The target is a type II toxin-antitoxin system RelE/ParE family toxin from Actinomycetes, or possibly one domain of it.

Target sequence: MPPQYLSASTGGGSLTSRRWRFYKTRNDKDVVREDLKSLGAGARAAILEAMKRVVRQEHMPYEQESVGNGLFAVRVFFADCTYRLLYSPVGSHDQVLLALHVINKKDRKLPKAAKDLAIERLKDWTVRD

Starting minibinder: FKEVLEFYIRVTDGMTPEEFEKFADANVRNVKRDDDLSEKDKQIFIQLVKELRKAYYKKKGLQ

Computed backbone of the complex, before any changes:
Amino acid sequence: MPPQYLSASTGGGSLTSRRWRFYKTRNDKDVVREDLKSLGAGARAAILEAMKRVVRQEHMPYEQESVGNGLFAVRVFFADCTYRLLYSPVGSHDQVLLALHVINKKDRKLPKAAKDLAIERLKDWTVRD
Amino acid sequence: FKEVLEFYIRVTDGMTPEEFEKFADANVRNVKRDDDLSEKDKQIFIQLVKELRKAYYKKKGLQ
């Protein structure tokens, strides 16, 4: 049994395959991280934990959704609020999950304006990077 | 499933039963009103809240 490549093939693939990055404006403002900081500590922790599961592909079915146009959302229920972290896979072989917008949503549906902002941020990131 | 349940157990550990029931009820209400989520996926989260209730009161009963 060749130990080194069997260990890598059984344990390592999902741990090293993808990582999160957060969108920053042209003025280097970390607008997505600031939105997360503005949430209560419990909600922020719930979102961060769900993001870890999504990047590892160990998430619950309700925690990820496709929202069209190459966009996805991390969905978190926490008390009376429903949170969405909008993201898109980018980079070679979709190695990077780019966090684009965080929404505290009380409406029944994801607002079109929130999707539009995320699409604009993705286009901005793509042109610059 | 267990990782997510353990997170909610930790977050609710210090709540009074009144606070806990408000939290749990709000979570169930939120998932039920989500128009973008399938009924099958809604039931996964609803089951998680049922297990959370069991764990919360079992821990309170042991103390």

All structures and binding effects here are computed rather than measured, and they may be mistaken.

## Step 1: F23, D36, I44

With the binder replacements F23→L, D36→N and I44→V, predicted binding deteriorates sharply relative to the parent, the best design so far. L23 on helix 2 keeps target A79 but loses F78. In the binder's loop, neutral N36 gives up the salt bridge to target R84 and the hydrogen bond to the L110 backbone. V44 on helix 3 preserves its packing, so the other replacements look more suspect.

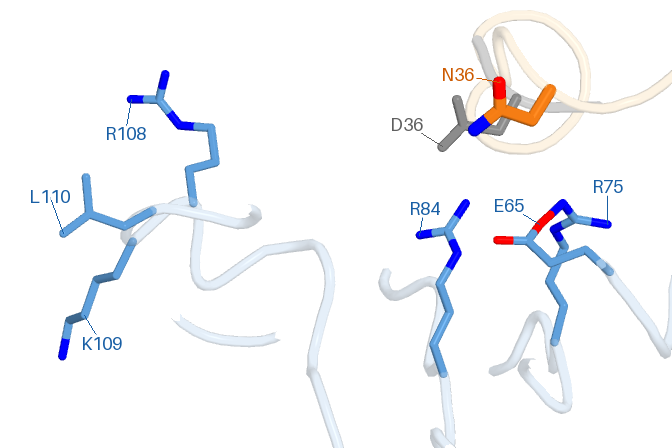
D36→N near target R75, R84 and L110, with the old side chain gray, the new one orange and target residues blue. Here and below, any dashes link polar atoms that lie close in one sampled model; the text counts only contacts that most of the models share.

## Step 2: N27, R33, I44

For this binder, N27→Q, R33→K and I44→T are predicted to hinder binding. Q27 on helix 2 adds hydrogen bonds to the target backbone, and position 33 remains peripheral. Small, polar T44, however, leaves target P61 and Y62, and losing that nonpolar cover may outweigh the new bonds.

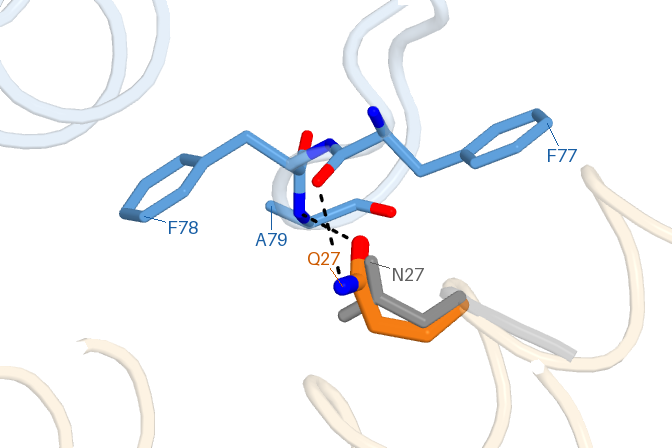
N27→Q beside target F77, F78 and A79.

## Step 3: F7, A26, N30

In this binder, F7→R, A26→S and N30→I greatly reduce predicted binding. No reliable pose emerges, leaving only the old contacts as clues. F7 on helix 1 lies against target A45, A46 and E49, while N30 on helix 2 hydrogen-bonds to the target backbone at A79 and C81, which an isoleucine side chain cannot do.

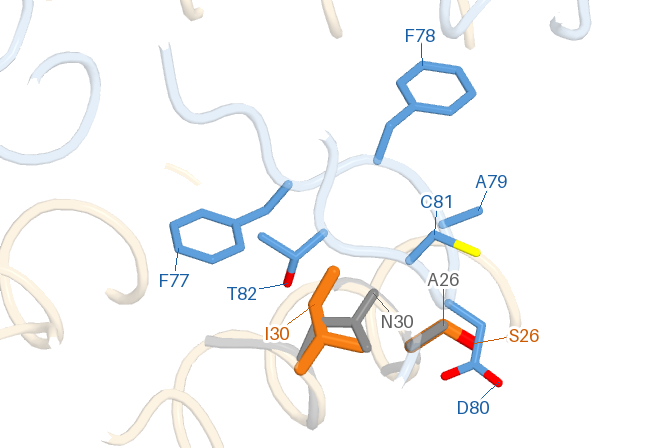
N30→I and A26→S with target residues F77 through T82.

## Step 4: A26, D34

With A26→E and D34→E, predicted binding improves, and this design becomes the parent. The contacts do not explain the gain. E26 keeps its packing on target A79 and D80 but brings a like charge near D80. In the loop, E34 retains the salt bridge to target R84 and loses the one to R75.

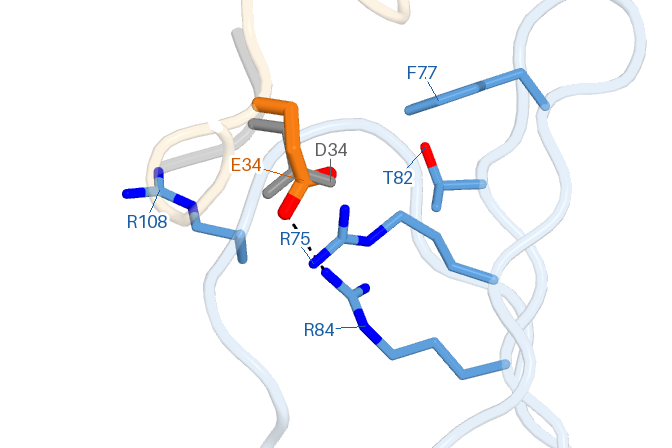
D34→E among target R75, F77 and R84.

## Step 5: E3, N27

For this binder, E3→K and N27→T strongly hinder modelled binding. On helix 1, K3 trades salt bridges with target R53 and R56 for one with E58. T27 keeps the hydrogen bond to the target's A79 backbone, but its packing shifts from F78 and A79 to F77. Binder V4 and Y8 also lose packing, suggesting a wider disturbance.

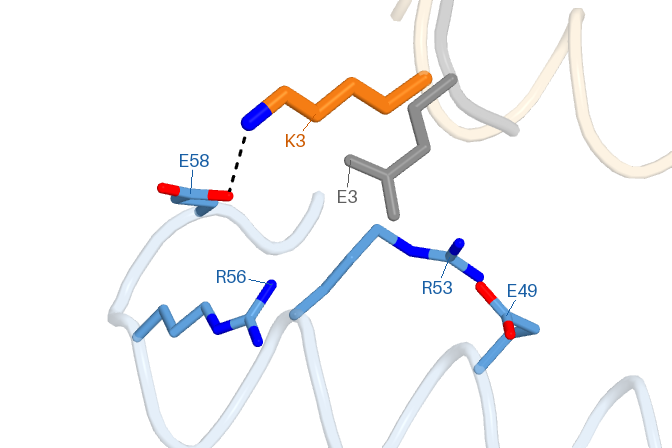
E3→K among target E49, R53, R56 and E58.

## Step 6: E3, F45

In this binder, E3→R and F45→R reduce predicted binding. R3 finds no stable partner. R45 on helix 3 still packs on target Y62 and F77 and adds hydrogen bonds to both, but these may not repay the cost of placing a charge against aromatic rings.

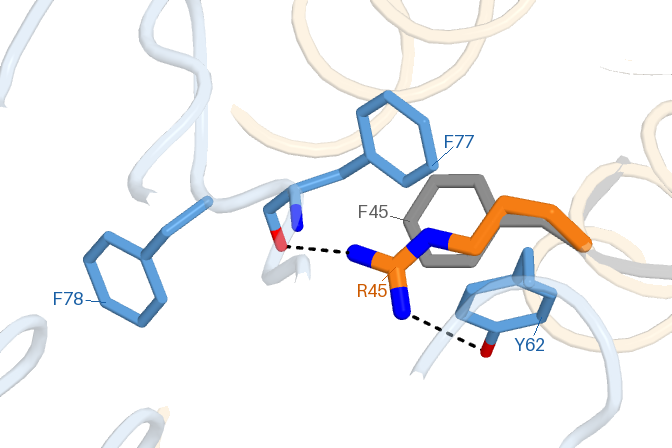
F45→R against target Y62 and F77.

## Step 7: V4, F23, V31

With V4→T, F23→M and V31→M, computed binding deteriorates markedly. T4 exchanges packing on target R53 for a hydrogen bond, and binder E3 loses R53 altogether. M31 still meets target F77. Like leucine earlier, M23 misses target F78, hinting that an aromatic ring bridges to it better.

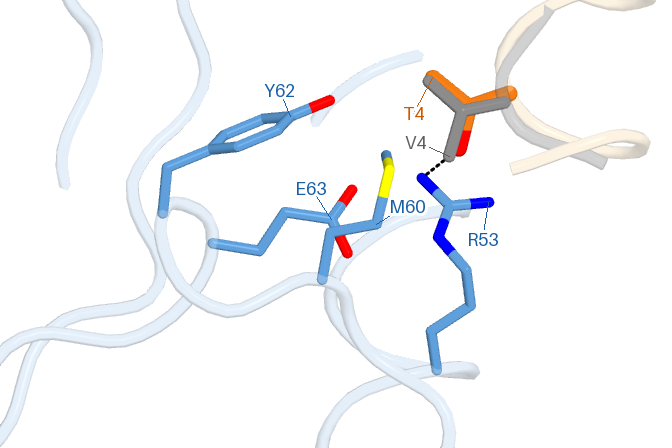
V4→T near target R53 and M60.

## Step 8: F1, E3, N27

For this binder, F1→M, E3→N and N27→S are predicted to help binding, and all are carried forward. The terminal M1 still packs on target M60. Neutral N3 hydrogen-bonds to target R53, giving up salt bridges but escaping repulsion from E49 and E58. S27 keeps the bond to the target's A79 backbone with less bulk. Charge relief may contribute, though no replacement is tested alone.

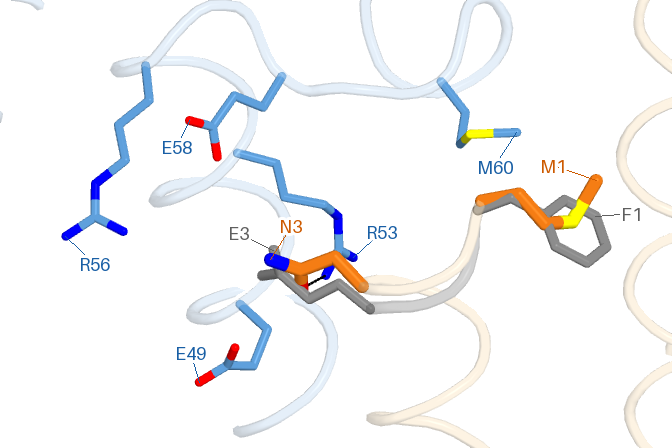
E3→N and F1→M near target E49, R53, E58 and M60.

## Step 9: R10, F45

In this binder, R10→Q and F45→D severely reduce predicted binding. R10 on helix 1 only grazes target E49, so glutamine removes little direct contact. D45 loses target F77, and binder S27 and N30 lose their bonds to the A79 backbone. A short carboxylate probably suits this aromatic patch poorly.

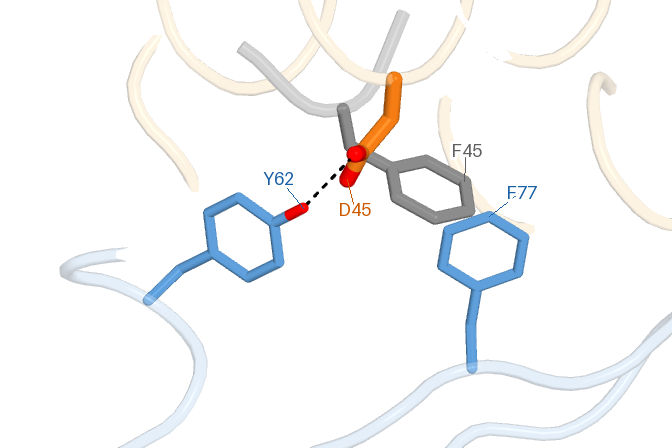
F45→D beside target Y62 and F77.

## Step 10: E26, N30, R33

With E26→K, N30→G and R33→K, modelled binding deteriorates. K26 removes the repulsion with target D80, but G30 has no side chain to hydrogen-bond with target A79, C81 and T82, and glycine tends to loosen a helix. K33 also loses a backbone hydrogen bond to target R108.

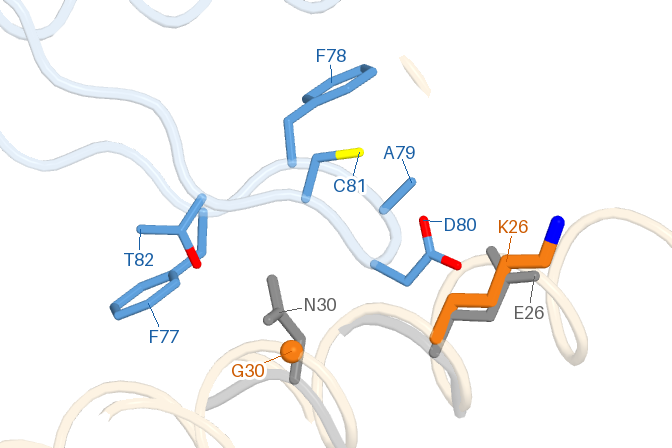
N30→G and E26→K along target A79, D80, C81 and T82.

## Step 11: M1, E26, D41

For this binder, M1→L, E26→M and D41→E hinder predicted binding. L1 and M26 keep their predecessors' packing, and E41 on helix 3 gains contact with target P61. The explanation is unclear, although binder S27 and D36 lose hydrogen bonds to target A79 and R75, respectively.

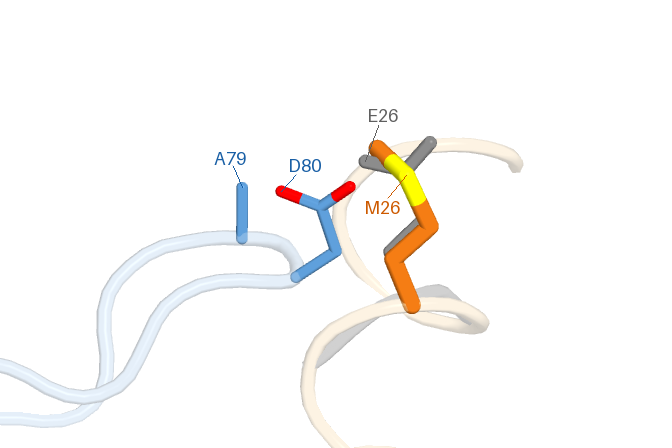
E26→M next to target A79 and D80.

## Step 12: M1, N30, E34

In this binder, M1→R, N30→L and E34→K are expected to reduce binding greatly. R1 still rests on target M60. L30 packs on target F77, D80 and C81 but forfeits asparagine's hydrogen bonds, while K34 turns the salt bridge with target R84 into a repulsion. Either loss could be costly.

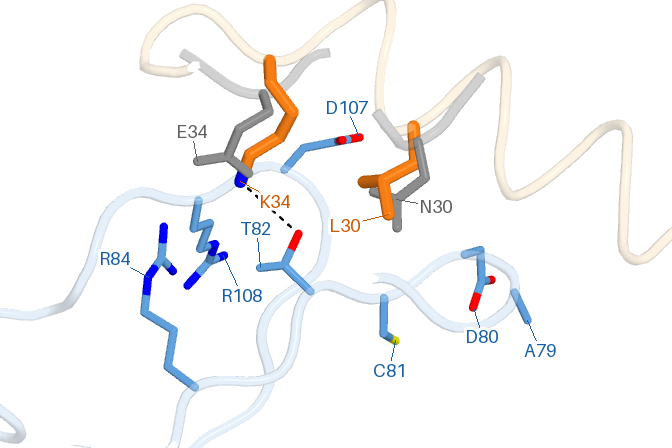
N30→L and E34→K near target D80, C81, T82 and R84.

## Step 13: N3, L37

With N3→K and L37→V, predicted binding improves, giving a new parent. K3 leaves target R53 for a salt bridge with E58. In the loop, V37 keeps target F77 and trades Y62 for R75, while binder E34 gains a hydrogen bond to target T82. The smaller side chain may let the loop settle. Lysine's presence here suggests that the setback in step 5 arose from T27 or the surrounding sequence.

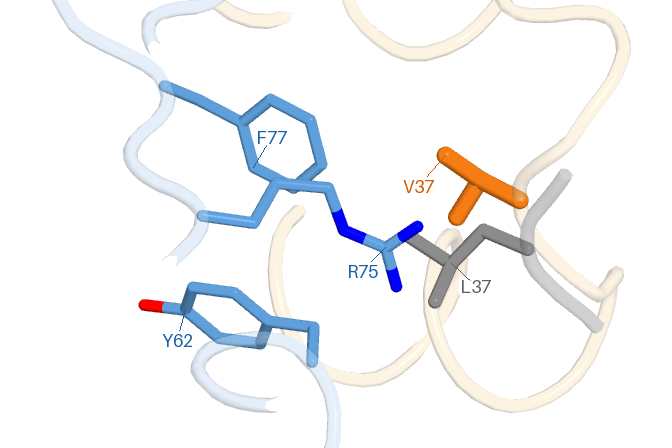
L37→V among target Y62, R75 and F77.

## Step 14: S27, F45

For this binder, S27→A and F45→I strongly hinder computed binding. A27 lacks the hydroxyl that bonds to the target's A79 backbone. I45 still touches target Y62 and F77, but a branched side chain may fit these rings less well than a flat one.

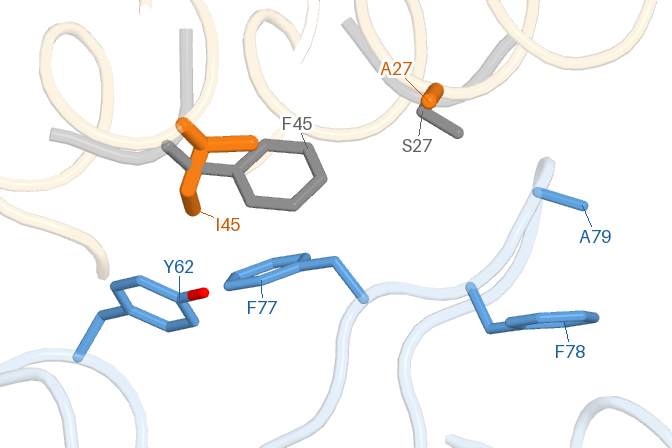
F45→I and S27→A with target Y62, F77 and A79.

## Step 15: F7, Y8

In this binder, F7→H and Y8→R reduce predicted binding. On helix 1, the smaller, more polar H7 loses target A46. R8 preserves the hydrogen bond to the target's F77 backbone but no longer packs on F78. Both losses point to the value of large aromatic surfaces here.

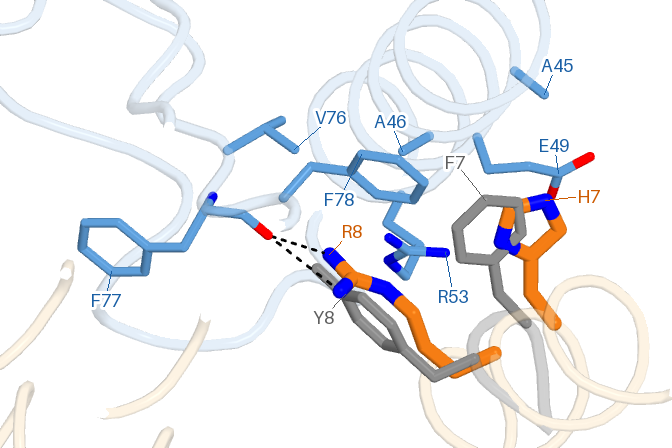
F7→H and Y8→R near target A45, A46, F77 and F78.

## Step 16: E34, D35

With E34→D and D35→E, predicted binding is essentially unchanged, and the parent is kept. D34 retains the hydrogen bond to target T82 and the salt bridge to R84, suggesting that charge matters more than length. E35 slips off target R108 at little apparent cost.

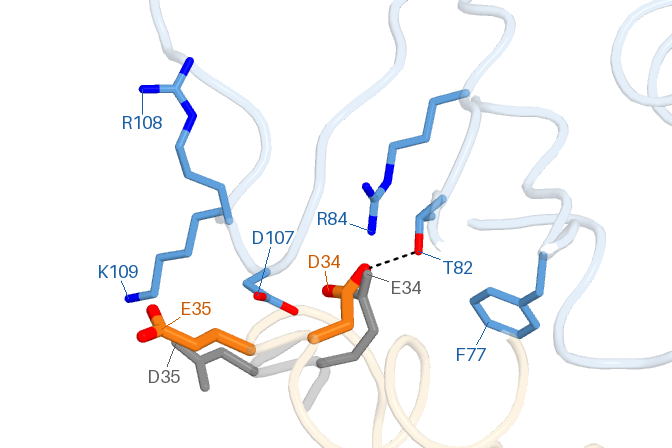
E34→D and D35→E near target T82, R84 and R108.

## Step 17: E26, D36

For this binder, E26→K and D36→E are roughly neutral for predicted binding, so the parent stays. K26 again relieves the repulsion with target D80. E36 loses the salt bridge to target R84 but packs on K109 and hydrogen-bonds to the L110 backbone. The gains and losses may cancel.

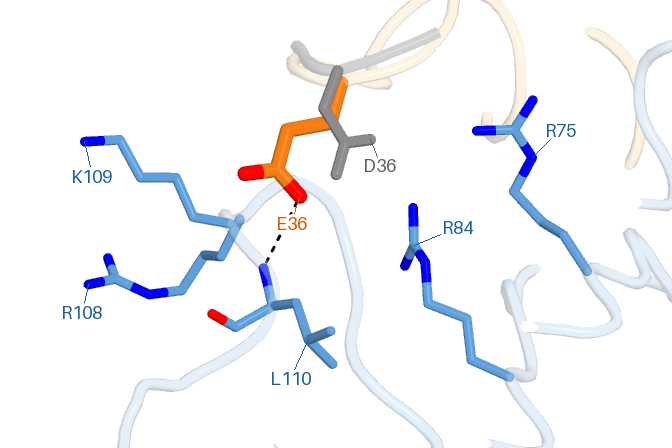
D36→E among target R84, K109 and L110.

## What the target favors

The best design comes from step 13. It carries F1→M, E3→K, A26→E, N27→S, D34→E and L37→V, and is predicted to bind far better than the start, with a confidently modelled interface.

Final sequence: MKKVLEFYIRVTDGMTPEEFEKFADESVRNVKREDDVSEKDKQIFIQLVKELRKAYYKKKGLQ

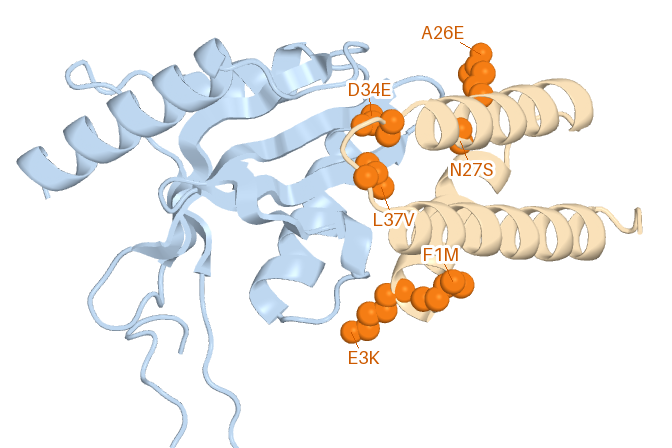
The final complex, with the target pale blue, the binder pale orange and the side chains changed from the start as orange spheres.

Because replacements come in groups, preferences at single positions remain inferences. The predictions favor an aromatic core: binder F45 against target Y62 and F77, binder Y8 and F23 against F78, and binder F7 over A45 and A46. Nonpolar binder V4, V31, V37 and I44 extend this cover across target M60, P61, Y62 and F77.

The target's exposed backbone from A79 to C81 appears to want compact hydrogen-bonding partners, supplied by binder S27 and N30. Target R84 favors an acidic binder loop, with either aspartate or glutamate at position 34. At the rim, binder K3 can pair with target E58, and position 26 appears to tolerate either charge.

The predictions discourage replacing the core aromatics, putting a charge at binder position 45, making positions 4 or 44 polar, removing the hydrogen-bonding groups at 27 or 30, and facing target R84 with a positive charge.